# Fitting an antibody to ribosomal protein bS6

How do you grip a surface where oily and charged side chains sit side by side? Covering a leucine or a proline pays, but covering the arginine or glutamate next door costs water, and the binder has to offer something in return. That is the problem posed by this largely helical site on bS6, a small ribosomal subunit protein from Tropheryma whipplei.

Here is the target: MLGSPLREYELLVSLGSEFEPEAESRVRSLFTPVEPEGVTVKHLDVLGIRKFAYEIKGRNDGVCVVVRFLANAGSIAEIGRQMRLTEDVIRTKLLRVGRK

And here is our starting antibody Fv: VH: QVQLQESGPGLVAPSQSLSITCTVSGFSRNGFVINWVRQPPGKGLEWLGMIFADGELEYNSALKSRLSISKDNSKSQVFLKMNSLHTDDTARYYCARISPIGDNYWGQGTTLTVSS VL: DIVLTQSPASLSASVGETVTITCRASGNVLLYLAWYQQKQGKSPQLLVYSASKLKDGVPSRFSGSGSGTQYSLKINSLQPEDFGSYYCQHLYGSPLTFGGGTKLEIK

A model of the two together, with the target as the first chain:
């Protein structure tokens, strides 16, 4: 974890629609524990409920949140693991900002 | 609104097996994530293992050979099974949601006594 | 496995005093550190998560701090209801582990 370079990423998170009132705070809280590694949320936008192209975990929709943030590779892996510890998250998609 | 309740046999003889049930209510439709924790009388808390919403498992490495966690989503239940019991396994057993974002819920716990 | 070492193992203090309980981790757990209070005969209750965030409903006389391998729980102006045991616990990686506990007795 320590010493890895910080890069900018975009994370798309879909939560169960019942969590819409708390969507921003729930997603933001996943980033707090890795702040000592330099992780910084730059932008967080709650897009609202969106339909999926196919059923995922028994669901046809979810509340979608987009996060732009700085992180190292280790922190990304740990945020991913922590999302699996919460039942809120239906799916995620991670993109590195820029060339990728 | 999330509620967890443990039920178990209370008393079991050494070398036999334990099965404890955690009944879960108020969880989201995504499934549920459950941890098992025990506490011997007068002693501290010991994490036993967990089951993720997708059914993947993690166990306390020292106890892994004796533990089995499973669930039945249709009944909203999670099961802890432990084989080859010793008197040292006497403890209160809890099921709990343990979350990095403060979304924690604990059952009341059920006492297991391992004695002849 | 990351080992959490709490100190002191027990302490006695008077109502109105300020006490500090420490938790040392054998490896870096960042801010993935929680504090629990357990009263005799009851389930553990979360006080602090993310090292310093108070659970809703927890009195402001409780505060958590630290990062890396050193963490503290501070209780200002002790009240009679603060009697009990306190545990730290980390959520960084697997397995999850608890500290050995601190028994707080009010004199």
């Amino acid at each position: 974890m320590l010493g890895s370079p910080l890069r900018e990423y975009e994370l798309l998170v879909s939560l169960g629609s019942e969590f819409e009132p708390e969507a921003e705070s729930r997603v933001r809280s996943l980033f707090t524990p890795v702040e000592p590694e330099g992780v910084t949320v730059k932008h967080l936008d709650v897009l609202g409920i969106r339909k999926f192209a196919y059923e995922i975990k028994g669901r046809n929709d979810g509340v979608c949140v987009v996060v732009r943030f700085l992180a190292n590779a280790g922190s990304i892996a740990e945020i991913g693991r922590q999302m699996r510890l919460t039942e809120d998250v239906i799916r995620t998609k991670l993109l590195r900002v820029g060339r990728k | 609104q999330v509620q967890l309740q443990e039920s178990g046999p209370g008393l079991v003889a050494p070398s036999q097996s334990l099965s404890i049930t955690c009944t879960v209510s108020g969880f989201s439709r995504n499934g549920f994530v459950i941890n098992w924790v025990r506490q011997p009388p007068g002693k501290g808390l010991e994490w036993l293992g967990m089951i993720f919403a997708d059914g993947e498992l993690e166990y306390n490495s020292a106890l892994k050979s004796r533990l089995s966690i499973s669930k039945d989503n249709s009944k909203s239940q999670v099961f802890l099974k432990m084989n080859s019991l010793h008197t040292d396994d006497t403890a209160r057993y809890y099921c709990a949601r343990i979350s990095p974002i403060g979304d924690n819920y604990w059952g009341q716990g059920t006492t297991l006594t391992v004695s002849s | 496995d990351i080992v959490l070492t709490q100190s002191p193992a027990s302490l006695s203090a008077s109502v109105g005093e300020t006490v500090t309980i420490t938790c040392r981790a054998s490896g870096n757990v960042l801010l993935y550190l929680a504090w629990y209070q357990q009263k005799q005969g009851k389930s553990p209750q979360l006080l602090v998560y993310s090292a310093s965030k108070l659970k809703d409903g927890v009195p402001s006389r409780f505060s958590g701090s630290g990062s890396g391998t050193q963490y503290s729980l501070k209780i200002n102006s002790l009240q009679p209801e603060d009697f009990g045991s306190y545990y730290c616990q980390h959520l960084y990686g697997s397995p999850l582990t608890f500290g050995g506990g601190t028994k707080l007795e009010i004199k």

H: marks the heavy chain and L: the light chain, and target residues have no prefix. Numbering is sequential along each chain. All the structures and binding effects you will meet are model predictions, and none is an experimental measurement.

At the outset, the heavy chain covers R84 through E87, while the light chain lies over T32 through E37 and reaches E78, R81 and Q82. A script picks the swaps, and we compare each variant with the best design so far, the parent sequence.

## H:D54E and L:G93T

We begin with H:D54E in CDR-H2 and L:G93T in CDR-L3, and the variant ranks lower than the parent sequence. The longer acid keeps its salt bridge to R84. Threonine, however, loses the backbone hydrogen bond that glycine makes to R81, and L:Y92 picks one up instead. Contacts with V34, T86 and E87 fall away elsewhere. Glycine's flexibility may suit this loop, though we cannot separate the swaps.

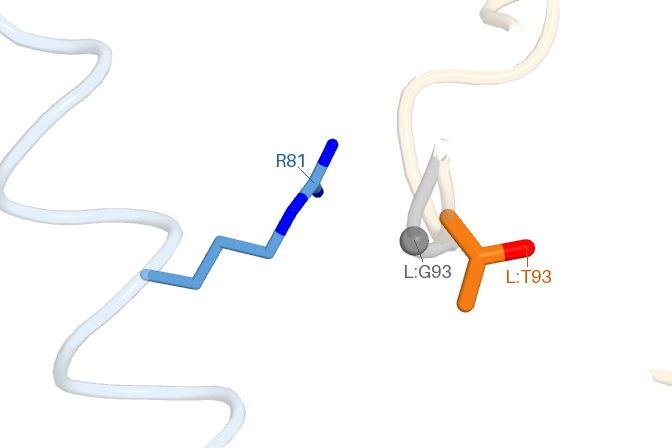
L:G93T beside R81, with the old side chain gray, the new one orange and target residues blue. Each close-up shows one of several predicted models, with close polar atoms joined by dashes; a bond that most other predictions lack is treated as absent in the text.

## L:L31M and L:Y32N

Pairing L:L31M with L:Y32N in CDR-L1 underperforms badly in silico. In the parent sequence, the leucine covers T32, P33 and P36 and bonds backbone to backbone with P33, while the tyrosine spans P33, V34, E78 and Q82. The variant cannot be placed reliably, so we have no new contacts to read. Losing that nonpolar cover is a plausible cause.

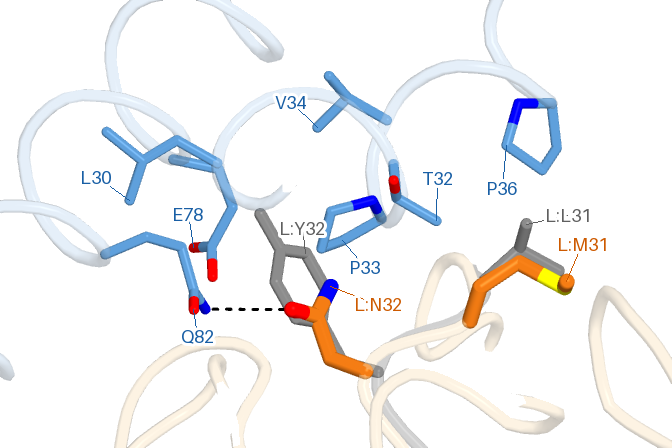
L:L31M and L:Y32N near T32, P33, V34, P36, E78 and Q82.

## H:E56D and L:L91I

With H:E56D in CDR-H2 and L:L91I in CDR-L3, the design ranks higher. The shorter acid still pairs with R84. Isoleucine keeps the backbone hydrogen bond to Q82 but drops the one to R81. These contacts do not explain the gain, and neither swap can claim it alone. Both enter the parent sequence.

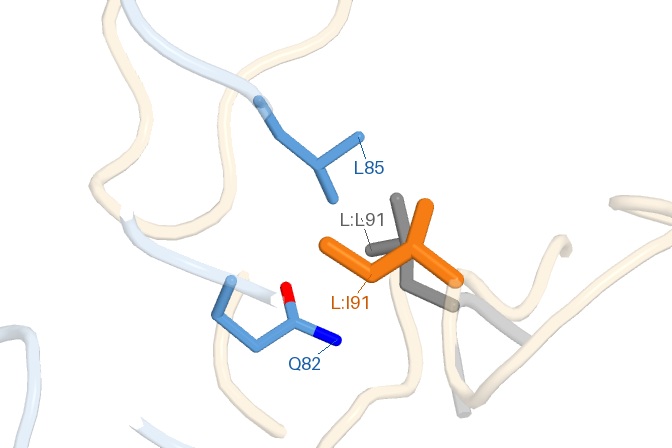
L:L91I with Q82 and L85.

## L:S50N

L:S50N, in CDR-L2, outperforms the parent sequence in silico. Serine only grazes T32 and P33. Asparagine reaches farther, hydrogen bonding to the backbone of S29 and resting against P33. That reach probably turns an idle position into a useful one, and we carry it forward.

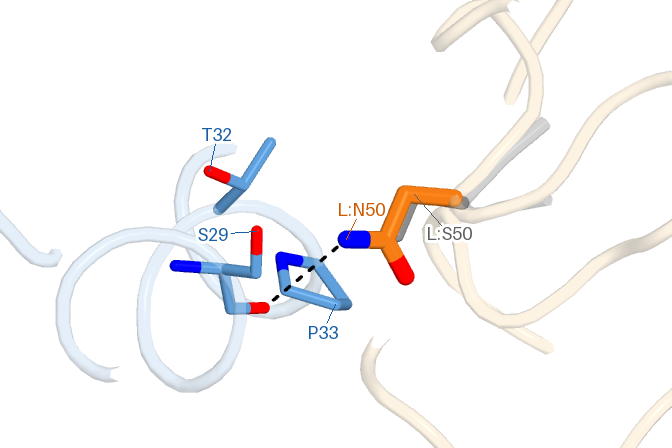
L:S50N with S29, T32 and P33.

## H:D56K and H:P100A

Next come H:D56K and, in CDR-H3, H:P100A, which together rank lower. Lysine puts a positive charge beside R84 where a salt bridge used to be, and H:D54 loses its bridge too. Proline nestles against Q82, L85 and T86, whereas alanine merely brushes S29 and Q82. L:I91 also comes away from Q82 and L85. Repulsion and a looser fit could each contribute.

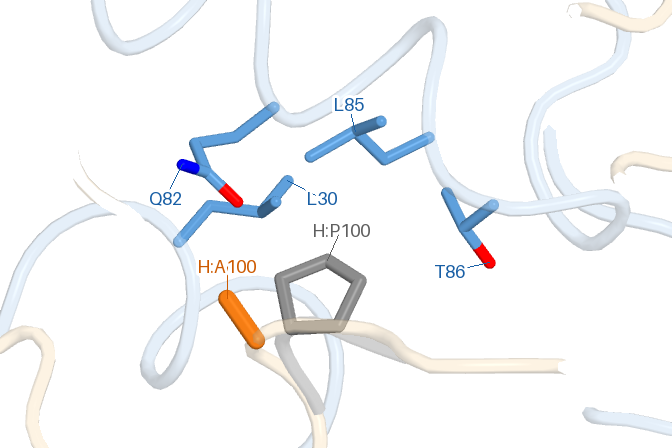
H:P100A with L30, Q82, L85 and T86.

## H:F52D and H:R97H

The variant carrying H:F52D in CDR-H2 and H:R97H in CDR-H3 ranks far lower. Aspartate trades phenylalanine's cover of R84 and L85 for a salt bridge to R84, while H:D54 loses its own. Histidine still touches E87, but gives up arginine's hydrogen bond to T86 and its salt bridges to E87 and D88. Being shorter and mostly neutral, it is probably a poor partner for this acidic loop, although the swaps are confounded.

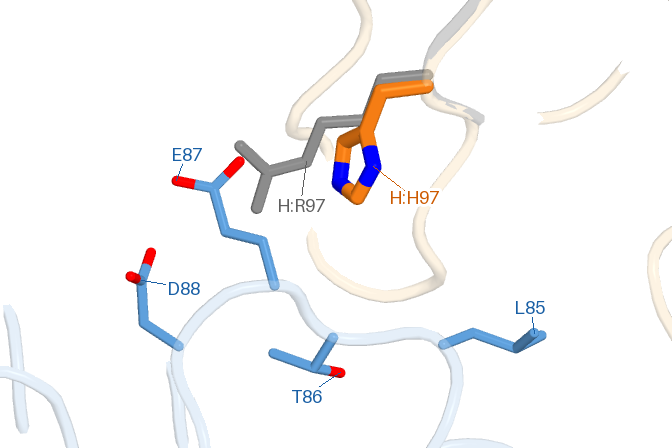
H:R97H with L85, T86, E87 and D88.

## L:Y32N

Now take L:Y32N alone: it underperforms severely in silico. Again there is no trustworthy complex, so this swap does great harm without L:L31M. A small amide presumably cannot replace a ring that stretches from P33 and V34 across to E78 and Q82.

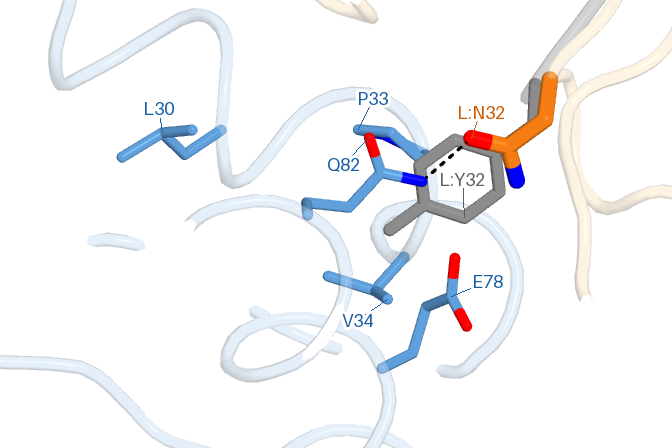
L:Y32N with L30, P33, V34, E78 and Q82.

## H:P100K

H:P100K drops the design far lower in the ranking. Proline sits against Q82, L85 and T86, and with lysine the model finds no convincing arrangement. Together with the alanine variant, this suggests a spot that favors a compact, rigid, nonpolar ring.

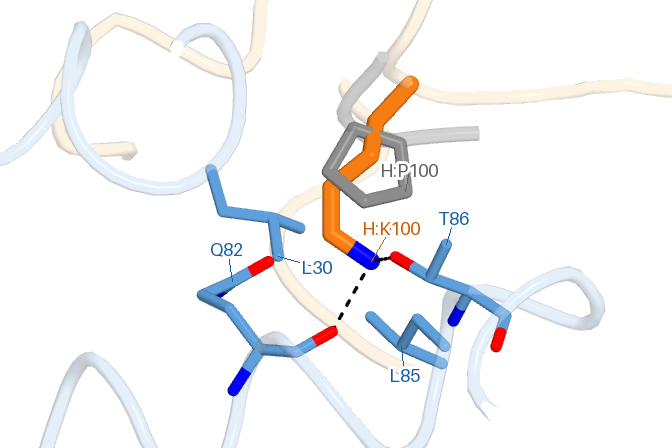
H:P100K with L30, Q82, L85 and T86.

## L:Y32D

An acid in place of the tyrosine, L:Y32D, also ranks far lower. Its position on the target is uncertain. Aspartate might repel E78, but neutral asparagine fares badly too, so the simpler inference is the missing ring over P33 and V34.

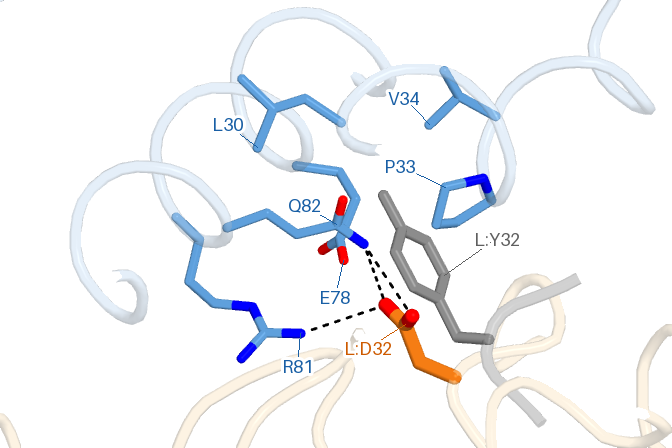
L:Y32D with P33, V34, E78, R81 and Q82.

## H:N30Q

Lengthening an amide in CDR-H1, H:N30Q, yields a variant that ranks higher. Old and new side chains both just skim K57 and G58, so the contacts offer no explanation. Glutamine joins the parent sequence.

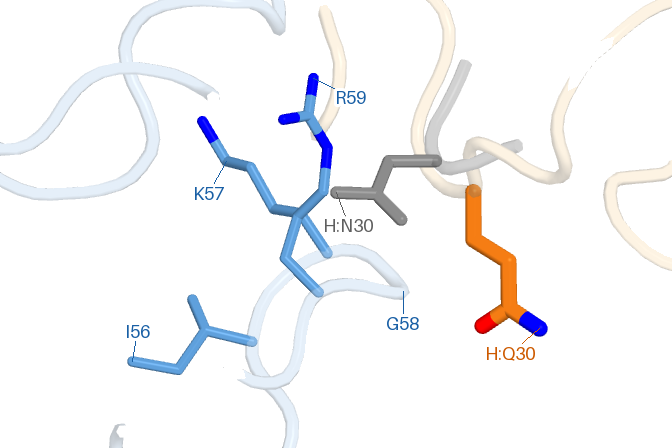
H:N30Q near K57 and G58.

## H:V33F

Further along CDR-H1, H:V33F underperforms by a wide margin in silico. Valine fits against L85, T86 and E87, and its backbone hydrogen bonds to E87. Phenylalanine keeps L85 and T86 but loses E87 altogether. CDR-H3 feels it too: H:P100 leaves L30, H:I101 loses its backbone bond to R26, and H:D103 leaves F19. The ring may be too bulky for the heavy chain to seat as before.

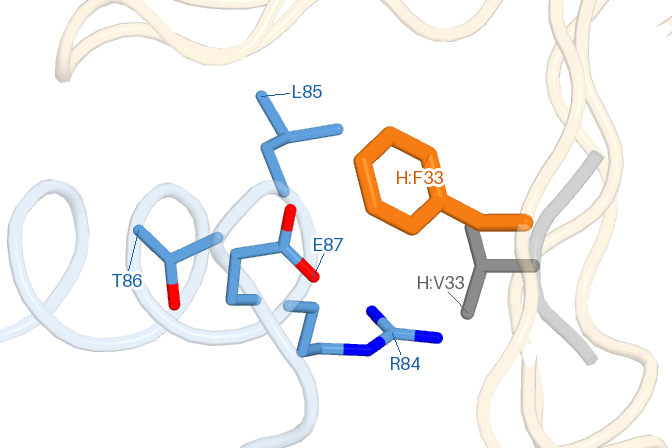
H:V33F with L85, T86 and E87.

## H:Q30D and H:V33N

Combine H:Q30D with H:V33N, and the result ranks lower. Aspartate remains at the fringe, near K57 and G58. Asparagine holds on to E87 and hydrogen bonds to the backbone of R84 and L85, but gives up valine's snug fit against L85 and T86. The same CDR-H3 contacts with L30, R26 and F19 vanish, though H:I101 finds S29 and T86. The new polar bonds apparently do not make up the difference, but H:Q30D may share responsibility.

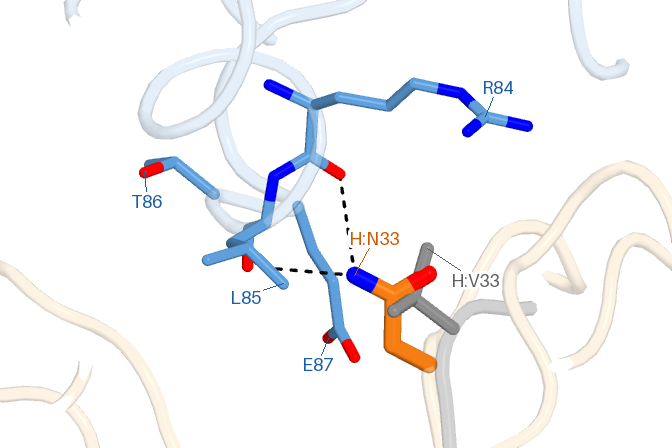
H:V33N with R84, L85, T86 and E87.

## L:D56N

L:D56N, in CDR-L2, ranks about level with the parent sequence. An acid close to E22 becomes an amide that hydrogen bonds to it. That looks attractive, but perhaps water already softens the repulsion here. The parent sequence keeps its aspartate.

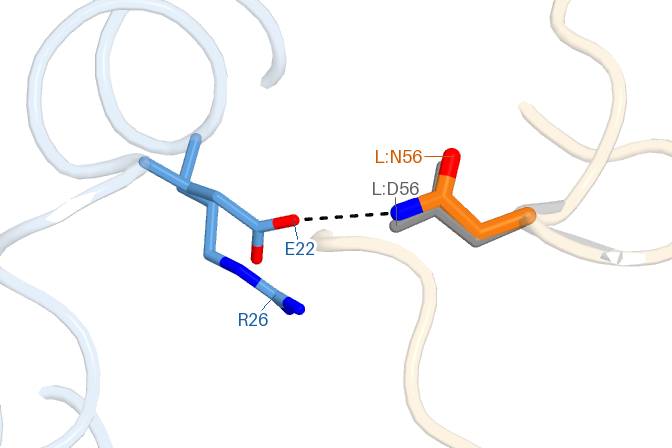
L:D56N with E22 and R26.

## H:V33A

Trimming the valine, with H:V33A, ranks far lower. Alanine retains only L85 and loses the backbone bond to E87. H:P100 slips off L30 and T86, and H:I101 loses its bond to R26, although H:E58 gains a salt bridge to R81. With both larger and smaller side chains faring poorly, valine's size and shape seem to matter.

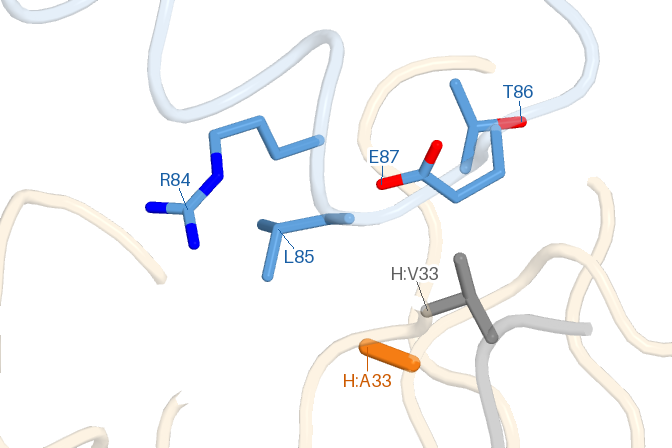
H:V33A with L85, T86 and E87.

## H:F32Y and H:V33D

The neighboring swaps H:F32Y and H:V33D underperform heavily in silico. The original phenylalanine has only glancing contact with E87, while valine lies closely along L85 through E87. No dependable complex emerges for the variant. An acid in valine's place, next to E87, is the likelier culprit, but the tyrosine is not tested alone.

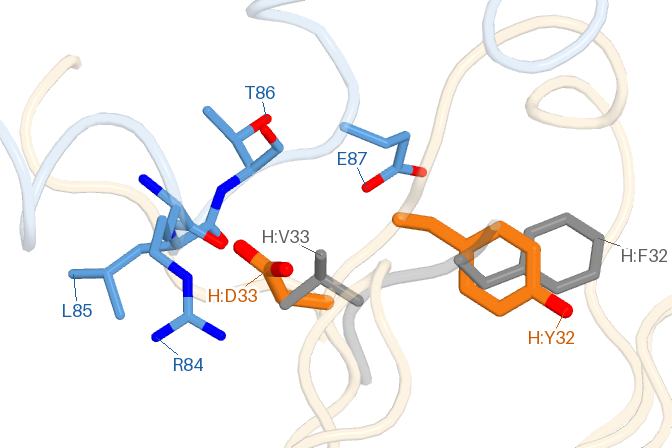
H:F32Y and H:V33D near R84 through E87, with the variant laid onto the earlier design's pose.

## H:F52L

H:F52L leaves the ranking essentially unchanged. Leucine covers R84 and L85 just as phenylalanine does, while elsewhere H:F32 settles against E87 and H:D103 leaves F19. Nonpolar bulk seems sufficient here, aromatic or not. Phenylalanine stays.

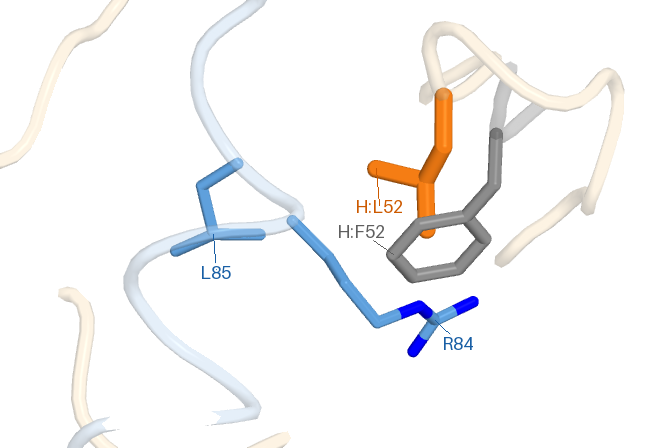
H:F52L with R84 and L85.

## L:L31V and L:Y49F

Putting L:L31V together with the framework swap L:Y49F gives a design that ranks far lower. Either ring at L:49 scarcely reaches S29. Valine keeps P33 but loses T32, P36 and the backbone bond to P33, and L:L30 comes off V34. The shorter branch is the natural suspect, though neither swap is isolated.

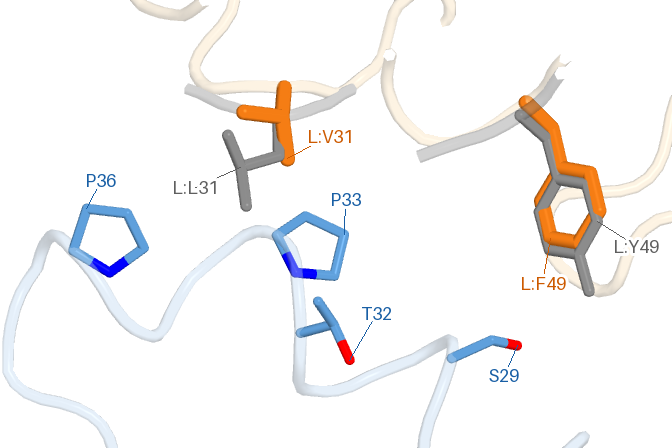
L:L31V and L:Y49F with S29, T32, P33 and P36.

## The overall best design

The best design carries H:N30Q, H:E56D, L:S50N and L:L91I. It ranks far higher than the start, and its interface is predicted with confidence.

Its sequence is: VH: QVQLQESGPGLVAPSQSLSITCTVSGFSRQGFVINWVRQPPGKGLEWLGMIFADGDLEYNSALKSRLSISKDNSKSQVFLKMNSLHTDDTARYYCARISPIGDNYWGQGTTLTVSS VL: DIVLTQSPASLSASVGETVTITCRASGNVLLYLAWYQQKQGKSPQLLVYNASKLKDGVPSRFSGSGSGTQYSLKINSLQPEDFGSYYCQHIYGSPLTFGGGTKLEIK

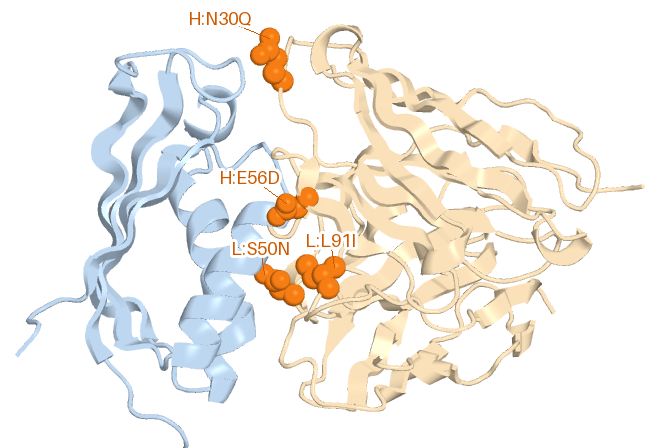
The whole final complex, with the target pale blue, the binder pale orange and side chains that differ from the start as orange spheres.

## What this target wants

So what do the predictions favor? First, well-fitted nonpolar cover. Around L85 and T86, that means valine at H:33, whose backbone also bonds to E87, and proline at H:100, with either phenylalanine or leucine at H:52. Over P33 and its neighbors, it means tyrosine at L:32 and probably leucine at L:31.

Second, they favor polar partners around those patches: asparagine at L:50 for the S29 backbone and, on the evidence of paired swaps, aspartates at H:54 and H:56 for R84, arginine at H:97 for E87 and D88, and glycine at L:93 near R81. Glutamine is preferred at H:30, for reasons the contacts do not reveal.

The predictions argue against resizing H:V33 or making it polar, putting small polar residues at L:32, and placing lysine at H:100 or, probably, beside R84. And do not count on an extra hydrogen bond to improve predicted binding, especially when it comes at the cost of a close nonpolar fit.